The starting design is an antibody Fv set against a bacterial ArsR family transcriptional regulator. Its heavy chain covers an aromatic patch on the target's strands, and both chains reach nearby acidic residues. Nothing here is measured in a lab: the structures are predicted, and each effect is judged from a model's assessment of the interface.

Target: MPDSTDITAQSLQLFLSFARDAPNWSGEPLVCGLGAEGRGNLTQLKRAGLLRTFDYDGDTFVQFTPAGIELAAQHGITLRDTR

Starting design: VH: QVQLQQSGPRLVRPSQTLSLTCAISGDSITKRFHGWNWIRQSPSRGLEWLGYTYYDSRWTNDYAVSVKSRITVNPDTSRNQFTLQLNSVTPEDTALYYCARTLGWGKFKYWGQGTLVTVSS VL: QSALTQPASVSGSPGQSITISCTGTSSNIGFGNYVSWYQQHPDKAPKVLLYYVSKRPSGVSSRFSGSKSGNTASLTISGLQAEDQADYHCSSAARNTGIVFGGGTKLTVL

The predicted pose of the binder on its target:
């Protein structure tokens, strides 16, 4: 299983912001408003295998991995597996 | 290009069920990332989101608290359409009803033409 | 009664800038950044102007801009034009309840 303890606190905060937004979306939150630090945090999360990104209709979205779903659950957030 | 075409009766009696249909052309109702919504508008309450249906391996619904006990939104994949059923209507349900497609929560890009429904004896 | 509070009307002259406010709570506008704005001309369906607070779909003029602070979102229209005369609606995702709308604002261009 991916080791989610290897991410920084800032990357964990970004992850949890996406996870909290997912119940208010179709399970794939919008990526918007990231600066250089946020883009680096996003890259760390992707490398840790916690989420992927994809583009659709001019927007970028997050898709959680099984490891990401487990991490969110450890923080009290139940996510749907949307692929 | 995506189009939403509404149909249904324009007059409904109190205590009856309001039923409207939204037919979709230009895209599939099962298209990923899109919710299929009903929104109504009245002079006294403005725009009011009623509920949606959404496909992600299975159909999921969510409804506004104000109508949750009376509303059903049903997809029909074979006809590429979805319906609103609002039970036990009163004159307060008189409104202009729209169907709309969202990408996420707040990008309502495609709207039906609207159906003015009057609830009256 | 709308979950989000907008002024009932605003007015401005051609060329001016105007701002329309939209005030909610920590459970909707204050909860996240899923705020949208719609323009509605008479007898027409609403047209999305902004989503995710300030993002413009293609084809929407850069004269329309958005922001939020705390529980209040704002739409600013710069370089006001006659065709901007319309109703304007805000919306927000709401914690555990889908989407809520404001009561609408009638903009008059003098």

Binder residues carry H: or L: for heavy or light chain and are numbered sequentially along each; target residues have no prefix. H:F33 and H:L103 lie against Y56, H:W105 and L:Y34 meet W25, and H:K107 pairs with D57 and D59. Each mutant is compared with its parent, the best design so far.

## Mutant 1

Problem: H:K31 hydrogen-bonds to Y56, H:D56 pairs with R80, L:Y52 rests on L30 and C32, and L:A94 grazes N24. What does H:K31R/H:D56K/L:Y52R/L:A94L do?

Solution: Predicted affinity is about the same, so the parent stays. H:K56 switches to E28, while H:R31 still bonds to Y56. L:R52 keeps both contacts, suggesting that arginine's long stem can stand in for a ring.

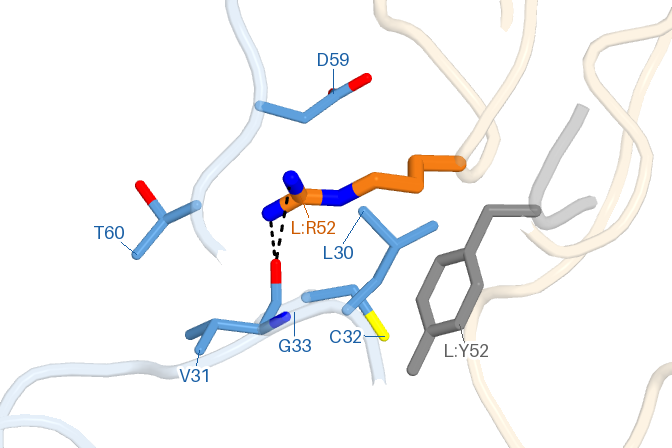
L:Y52R near L30 and C32, with the old side chain gray, the new one orange and target residues blue. Only one of the repeated predictions is pictured each time, with dashes for its possible hydrogen bonds; the text counts only contacts that most of the models share.

## Mutant 2

Problem: H:R32 pairs with E28, H:F33 covers E28, F54 and Y56, L:Y51 hydrogen-bonds to D59, and L:A93 has no steady contact. How does H:R32Q/H:F33N/L:Y51W/L:A93S fare?

Solution: It is a far poorer predicted binder, and the model cannot place it reliably. Losing an aromatic contact, a salt bridge and a hydroxyl together may be too much.

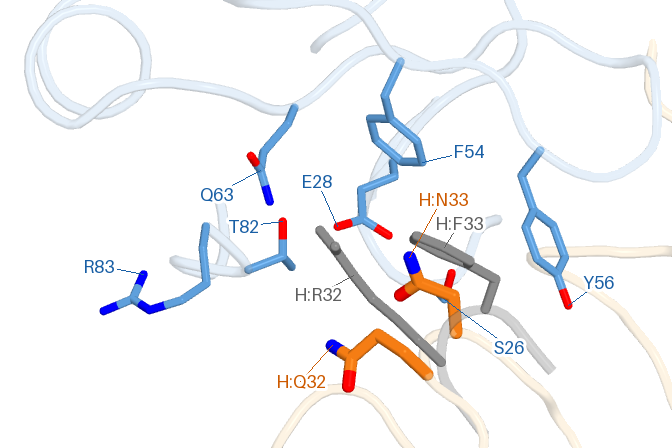
H:F33N/H:R32Q overlaid on the parent's pose, beside E28, F54 and Y56.

## Mutant 3

Problem: H:W105 touches N24 and W25, while H:R32 and L:Y51 hold E28 and D59. What follows from H:R32S/H:W105Y/L:Y51R?

Solution: Predicted affinity decreases sharply, with no dependable pose. As in mutant 2, the partners of both acids are replaced, a possible shared cause.

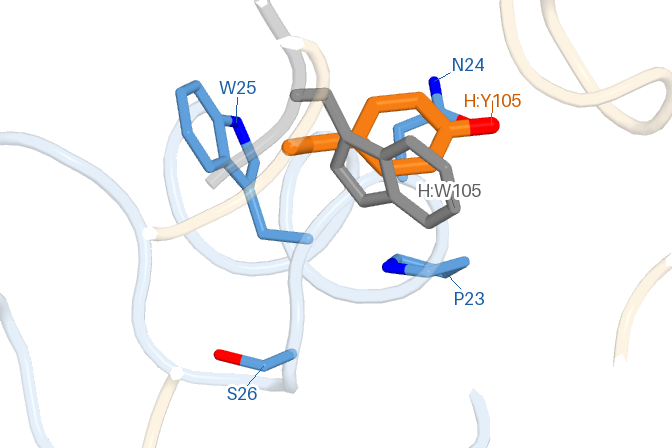
H:W105Y overlaid on the parent's pose, beside N24 and W25.

## Mutant 4

Problem: H:F33 covers E28, F54 and Y56, H:D56 pairs with R80, and H:G104 brushes W25. What comes of H:F33Y/H:D56R/H:G104L?

Solution: This mutant is predicted to bind more tightly and becomes the parent. H:Y33 keeps F54 and Y56, H:R56 pairs with E28 and touches T82, and H:L104 reaches L30 and F61. The new charge pairing and nonpolar contact may help, but their effects cannot be separated.

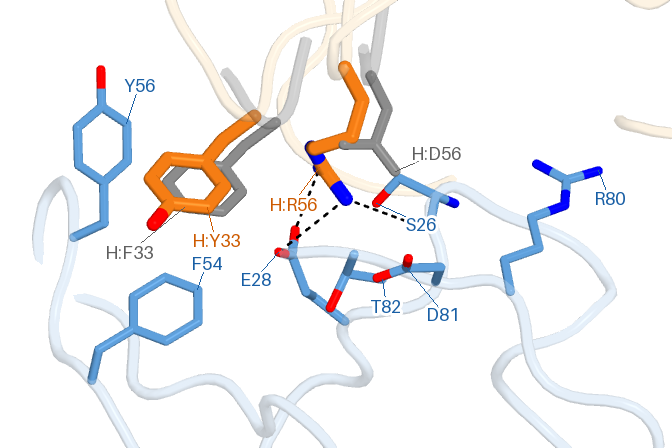
H:F33Y/H:D56R among E28, F54, Y56 and T82.

## Mutant 5

Problem: H:Y54 contacts S26 and R80, H:L104 meets L30 and F61, and L:K55 touches C32 and pairs with D59. What about H:Y54N/H:L104Y/L:K55E?

Solution: By the model, it is much less likely to bind, and its placement is uncertain. One plausible cause is repulsion between L:E55 and D59.

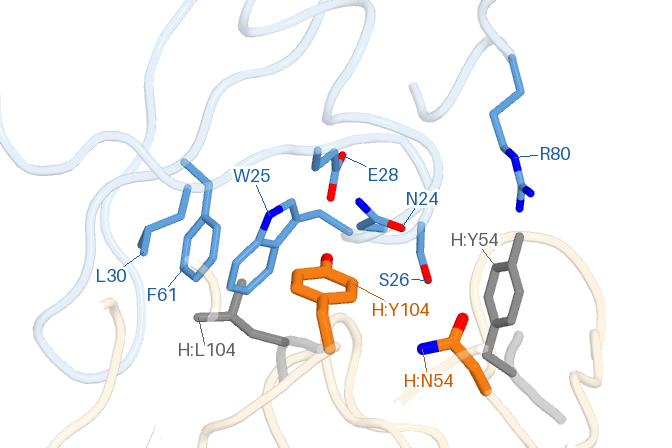
H:L104Y/H:Y54N with S26, L30, F61 and R80.

## Mutant 6

Problem: H:R32 and L:Y34 hydrogen-bond to the backbones of T82 and L30 respectively, and L:Y52 lies on L30 and C32. Where does H:R32Y/L:Y34F/L:Y52D lead?

Solution: Predicted binding is far weaker, and no clear pose emerges. Phenylalanine lacks tyrosine's hydrogen-bonding hydroxyl, and aspartate probably suits the nonpolar L30 and C32 poorly.

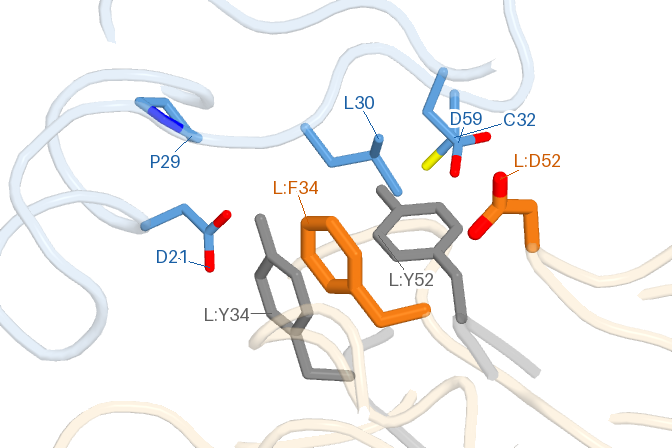
L:Y34F/L:Y52D near D21, L30 and C32.

## Mutant 7

Problem: H:R32 bonds to T82, L:Y34 contacts D21 and L30, and L:R95 skims N24. How does H:R32W/L:Y34Q/L:R95Y compare?

Solution: Predicted affinity hardly moves, and the parent stays. L:Q34 bonds to the D21 backbone and L:Y95 meets P23, perhaps offsetting contacts lost elsewhere with Y56, D57 and D59. The H:R32 bond appears dispensable.

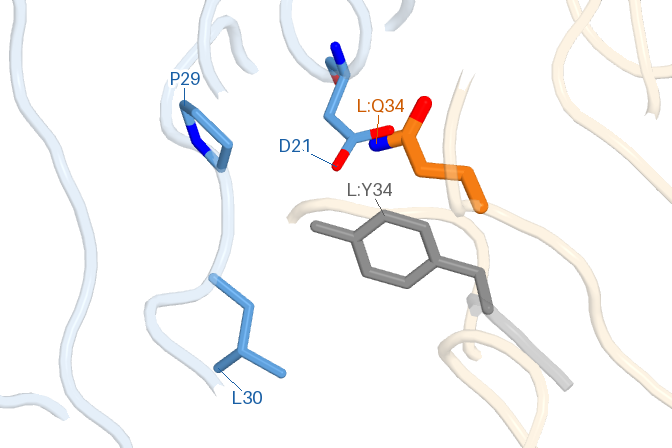
L:Y34Q beside D21, P29 and L30.

## Mutant 8

Problem: H:H34 hydrogen-bonds to Y56, while H:G35, L:G32 and L:T97 lack steady contacts. What does H:H34E/H:G35Y/L:G32S/L:T97S do?

Solution: Predicted affinity increases, making this the new parent. H:E34 keeps the Y56 bond, H:Y35 reaches S26, L:S32 meets N24, and L:S97 stays clear. Elsewhere H:K109 gains a salt bridge to D57 and H:W105 stops leaning on N24. Side chains replacing the glycines plausibly fill unused space.

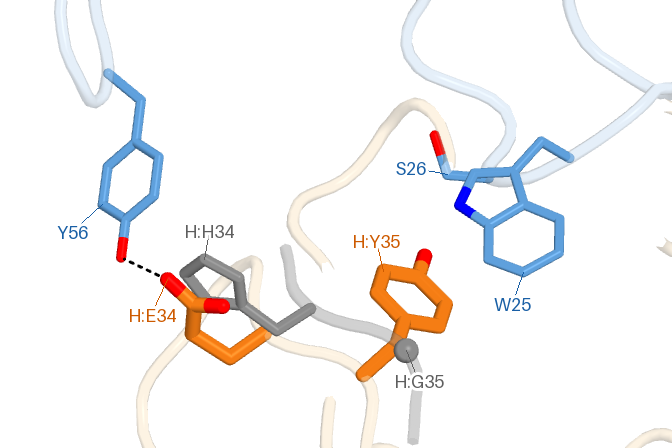
H:H34E/H:G35Y with W25, S26 and Y56.

## Mutant 9

Problem: H:Y52 touches W25, H:L104 lies against S26, E28, F54 and F61, and L:K55 pairs with D59. What happens with H:Y52T/H:L104N/L:K55S?

Solution: It is a comparable predicted binder and is not kept. H:T52 leaves W25, H:N104 retains only F61, and L:S55 loses the salt bridge. New links from H:Y35 to E28 and H:D62 to R80 may compensate.

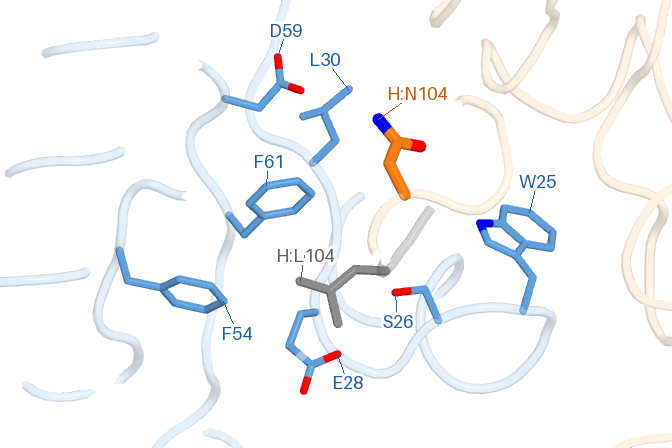
H:L104N among S26, E28, F54 and F61.

## Mutant 10

Problem: H:Y54 grazes R80, L:N33 grazes D21, and L:Y52 covers L30 and C32. How does H:Y54Q/L:N33V/L:Y52V fare?

Solution: It is predicted to bind more weakly, although L:N96 gains a backbone bond to N24. Both glancing contacts vanish, and L:V52 touches only L30. Valine may be too short to span a patch that tyrosine and arginine both cover.

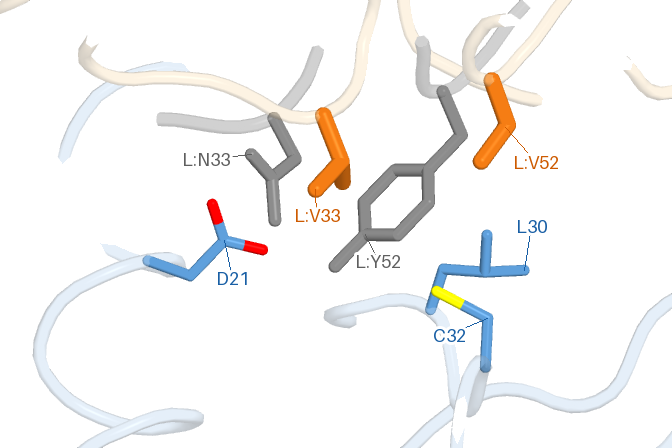
L:Y52V/L:N33V near D21, L30 and C32.

## Mutant 11

Problem: H:R56 holds E28 and the T82 backbone, H:T102 brushes W25, and H:W105 rests on F61. What follows from H:R56D/H:T102S/H:W105R?

Solution: The model finds binding far less likely and settles on no pose. Aspartate may now be repelled by E28, while H:R105 would bring charge to a nonpolar contact.

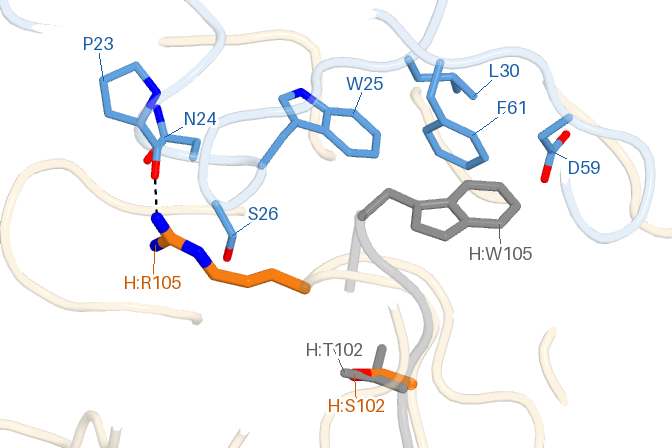
H:W105R/H:T102S near W25, L30 and F61.

## Mutant 12

Problem: H:Y52 touches W25 and L:S32 touches N24; L:Y34 hydrogen-bonds to D21 and L30, and L:Y51 to D59. What about H:Y52F/L:S32F/L:Y34F/L:Y51F?

Solution: Predicted affinity decreases steeply. L:F32 spreads over R20, D21 and N24 and L:F34 shifts to W25, but H:F52 and L:F51 disengage, and H:K107 and H:K109 lose D57. Added nonpolar contact apparently cannot replace this polar network.

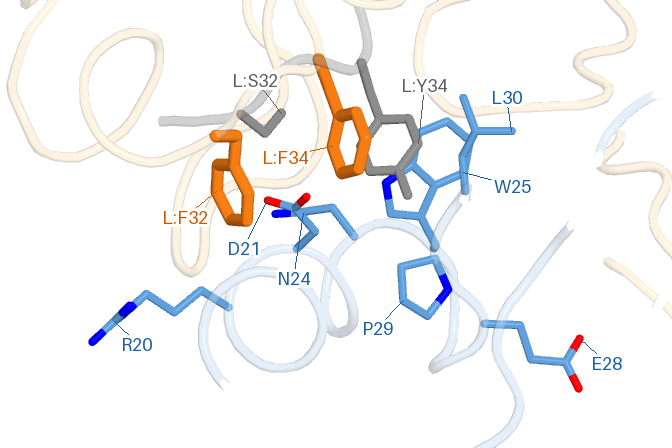
L:Y34F/L:S32F with R20, D21, N24 and W25.

## Mutant 13

Problem: H:Y33 lies on F54 and Y56, H:R56 pairs with E28, and L:Y51 bonds to D59. Where does H:Y33R/H:R56K/L:Y51L lead?

Solution: The result is a much poorer predicted binder. H:R33 takes over E28 but leaves Y56, H:K56 turns to the target's C-terminus, and L:L51 loses D59. Since E28 still has a partner, the lost tyrosine contacts are the likelier cause.

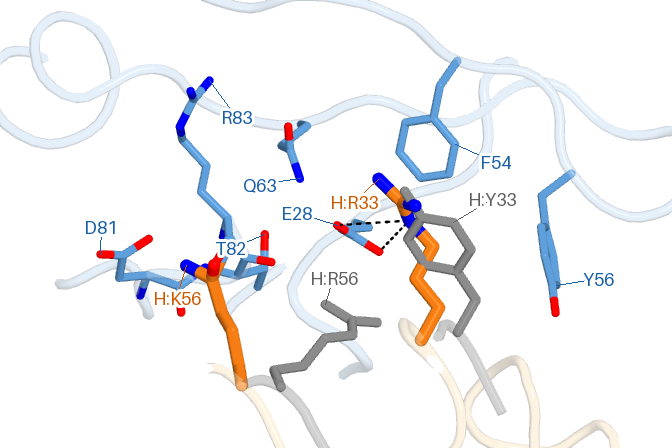
H:R56K/H:Y33R among E28, F54, Y56 and T82.

## Mutant 14

Problem: H:G106 skims W25, L:Y34 bonds to D21 and L30, and L:Y51 to D59. What does H:G106L/L:Y34Q/L:Y51I do?

Solution: Predicted binding weakens. H:L106 has no steady contact, L:Q34 bonds to the D21 backbone, and L:I51 scarcely reaches D59. Mutant 7 tolerates L:Y34Q, so suspicion falls on the missing L:Y51 hydrogen bond.

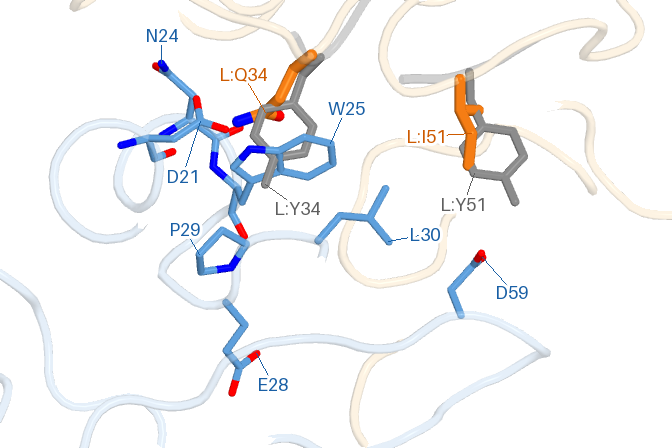
L:Y34Q/L:Y51I near D21, L30 and D59.

## Mutant 15

Problem: H:R32 bonds to the R83 backbone, H:L104 contacts a stretch including F54 and F61, and L:I99 touches W25. How does H:R32Q/H:L104G/L:I99L compare?

Solution: Predicted affinity is essentially unchanged, so the parent remains. All three positions lose contact, while H:Y35 bonds to E28 and H:Y52 to R80. As in mutant 9, the leucine seems less important than its contacts suggest.

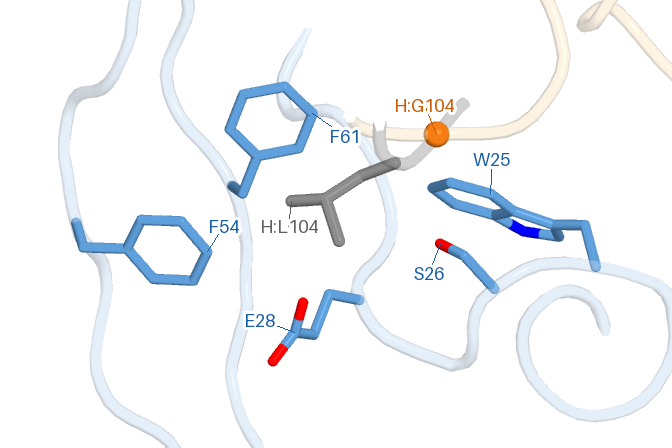
H:L104G with W25, F54 and F61.

## Mutant 16

Problem: H:Y33 covers F54 and Y56, H:E34 bonds to Y56, and H:K107 pairs with D57. What comes of H:Y33F/H:E34D/H:K107D?

Solution: It is predicted to bind far more weakly. H:F33 keeps the aromatic contacts and H:D34 the hydrogen bond, but H:D107 disengages and L:Y34 loses its D21 bond. Charge reversal beside D57 and D59 is the likeliest explanation.

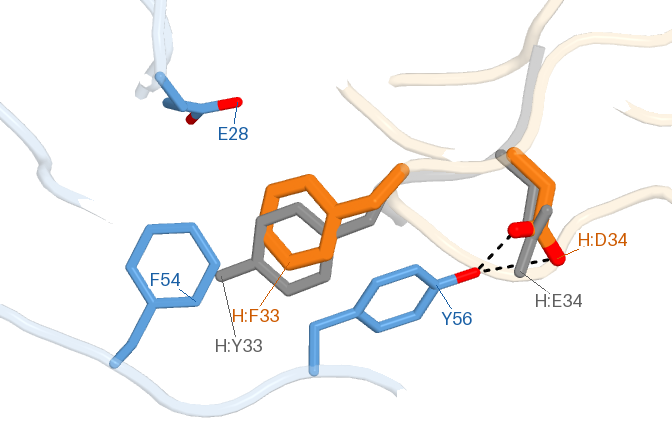
H:Y33F/H:E34D beside E28, F54 and Y56.

## Mutant 17

Problem: H:T60 has no steady contact, H:W105 rests on F61, and L:A93 touches N24. What happens with H:T60Y/H:W105S/L:A93V?

Solution: It is a better predicted binder and becomes the parent. H:Y60 stays clear, H:S105 still meets F61, and L:V93 and H:Y35 settle against W25, though L:Y34 loses D21 and H:L103 loses Y56. Removing the bulky tryptophan may let its neighbours close around W25.

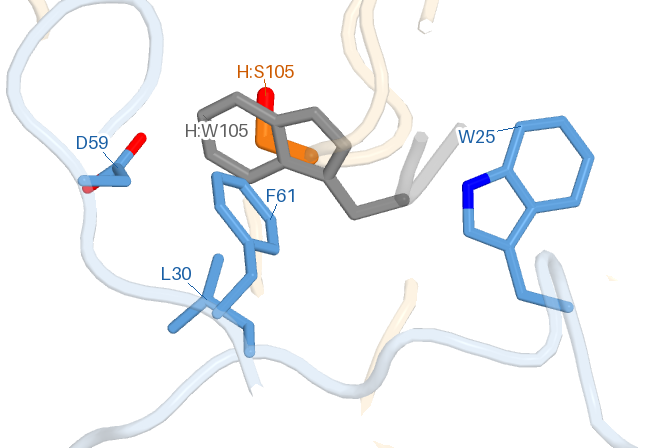
H:W105S near W25, L30 and F61.

## What this target wants

The best design is mutant 17, which also carries the changes of mutants 4 and 8. It is a far better predicted binder than the start, with a confidently modelled interface.

Final design: VH: QVQLQQSGPRLVRPSQTLSLTCAISGDSITKRYEYWNWIRQSPSRGLEWLGYTYYRSRWYNDYAVSVKSRITVNPDTSRNQFTLQLNSVTPEDTALYYCARTLLSGKFKYWGQGTLVTVSS VL: QSALTQPASVSGSPGQSITISCTGTSSNIGFSNYVSWYQQHPDKAPKVLLYYVSKRPSGVSSRFSGSKSGNTASLTISGLQAEDQADYHCSSVARNSGIVFGGGTKLTVL

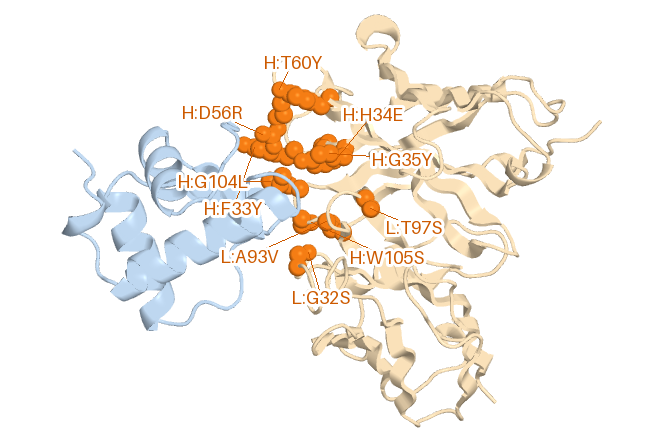
The final complex, with the target pale blue, the binder pale orange and side chains that differ from the start as orange spheres.

Because changes always come in groups, lessons about single positions are inferences. The predictions favor positive side chains facing the target's acids: H:R56 at E28, H:K107 at D57 and D59, and H:K109 at D57. They favor an aromatic ring at H:33 against F54 and Y56, and aromatic or aliphatic groups around W25, as H:Y35 and L:V93 supply. H:105 can be small, and H:32 and H:104 tolerate some variety.

On the light chain, they favor tyrosine at L:51 to hydrogen-bond with D59, a hydrogen-bonding side chain at L:34, and enough length at L:52 to cover L30 and C32. They argue against replacing L:Y51, since every mutant that does so loses predicted affinity, and against putting acids at H:107, L:52 or L:55, close to the target's own aspartates.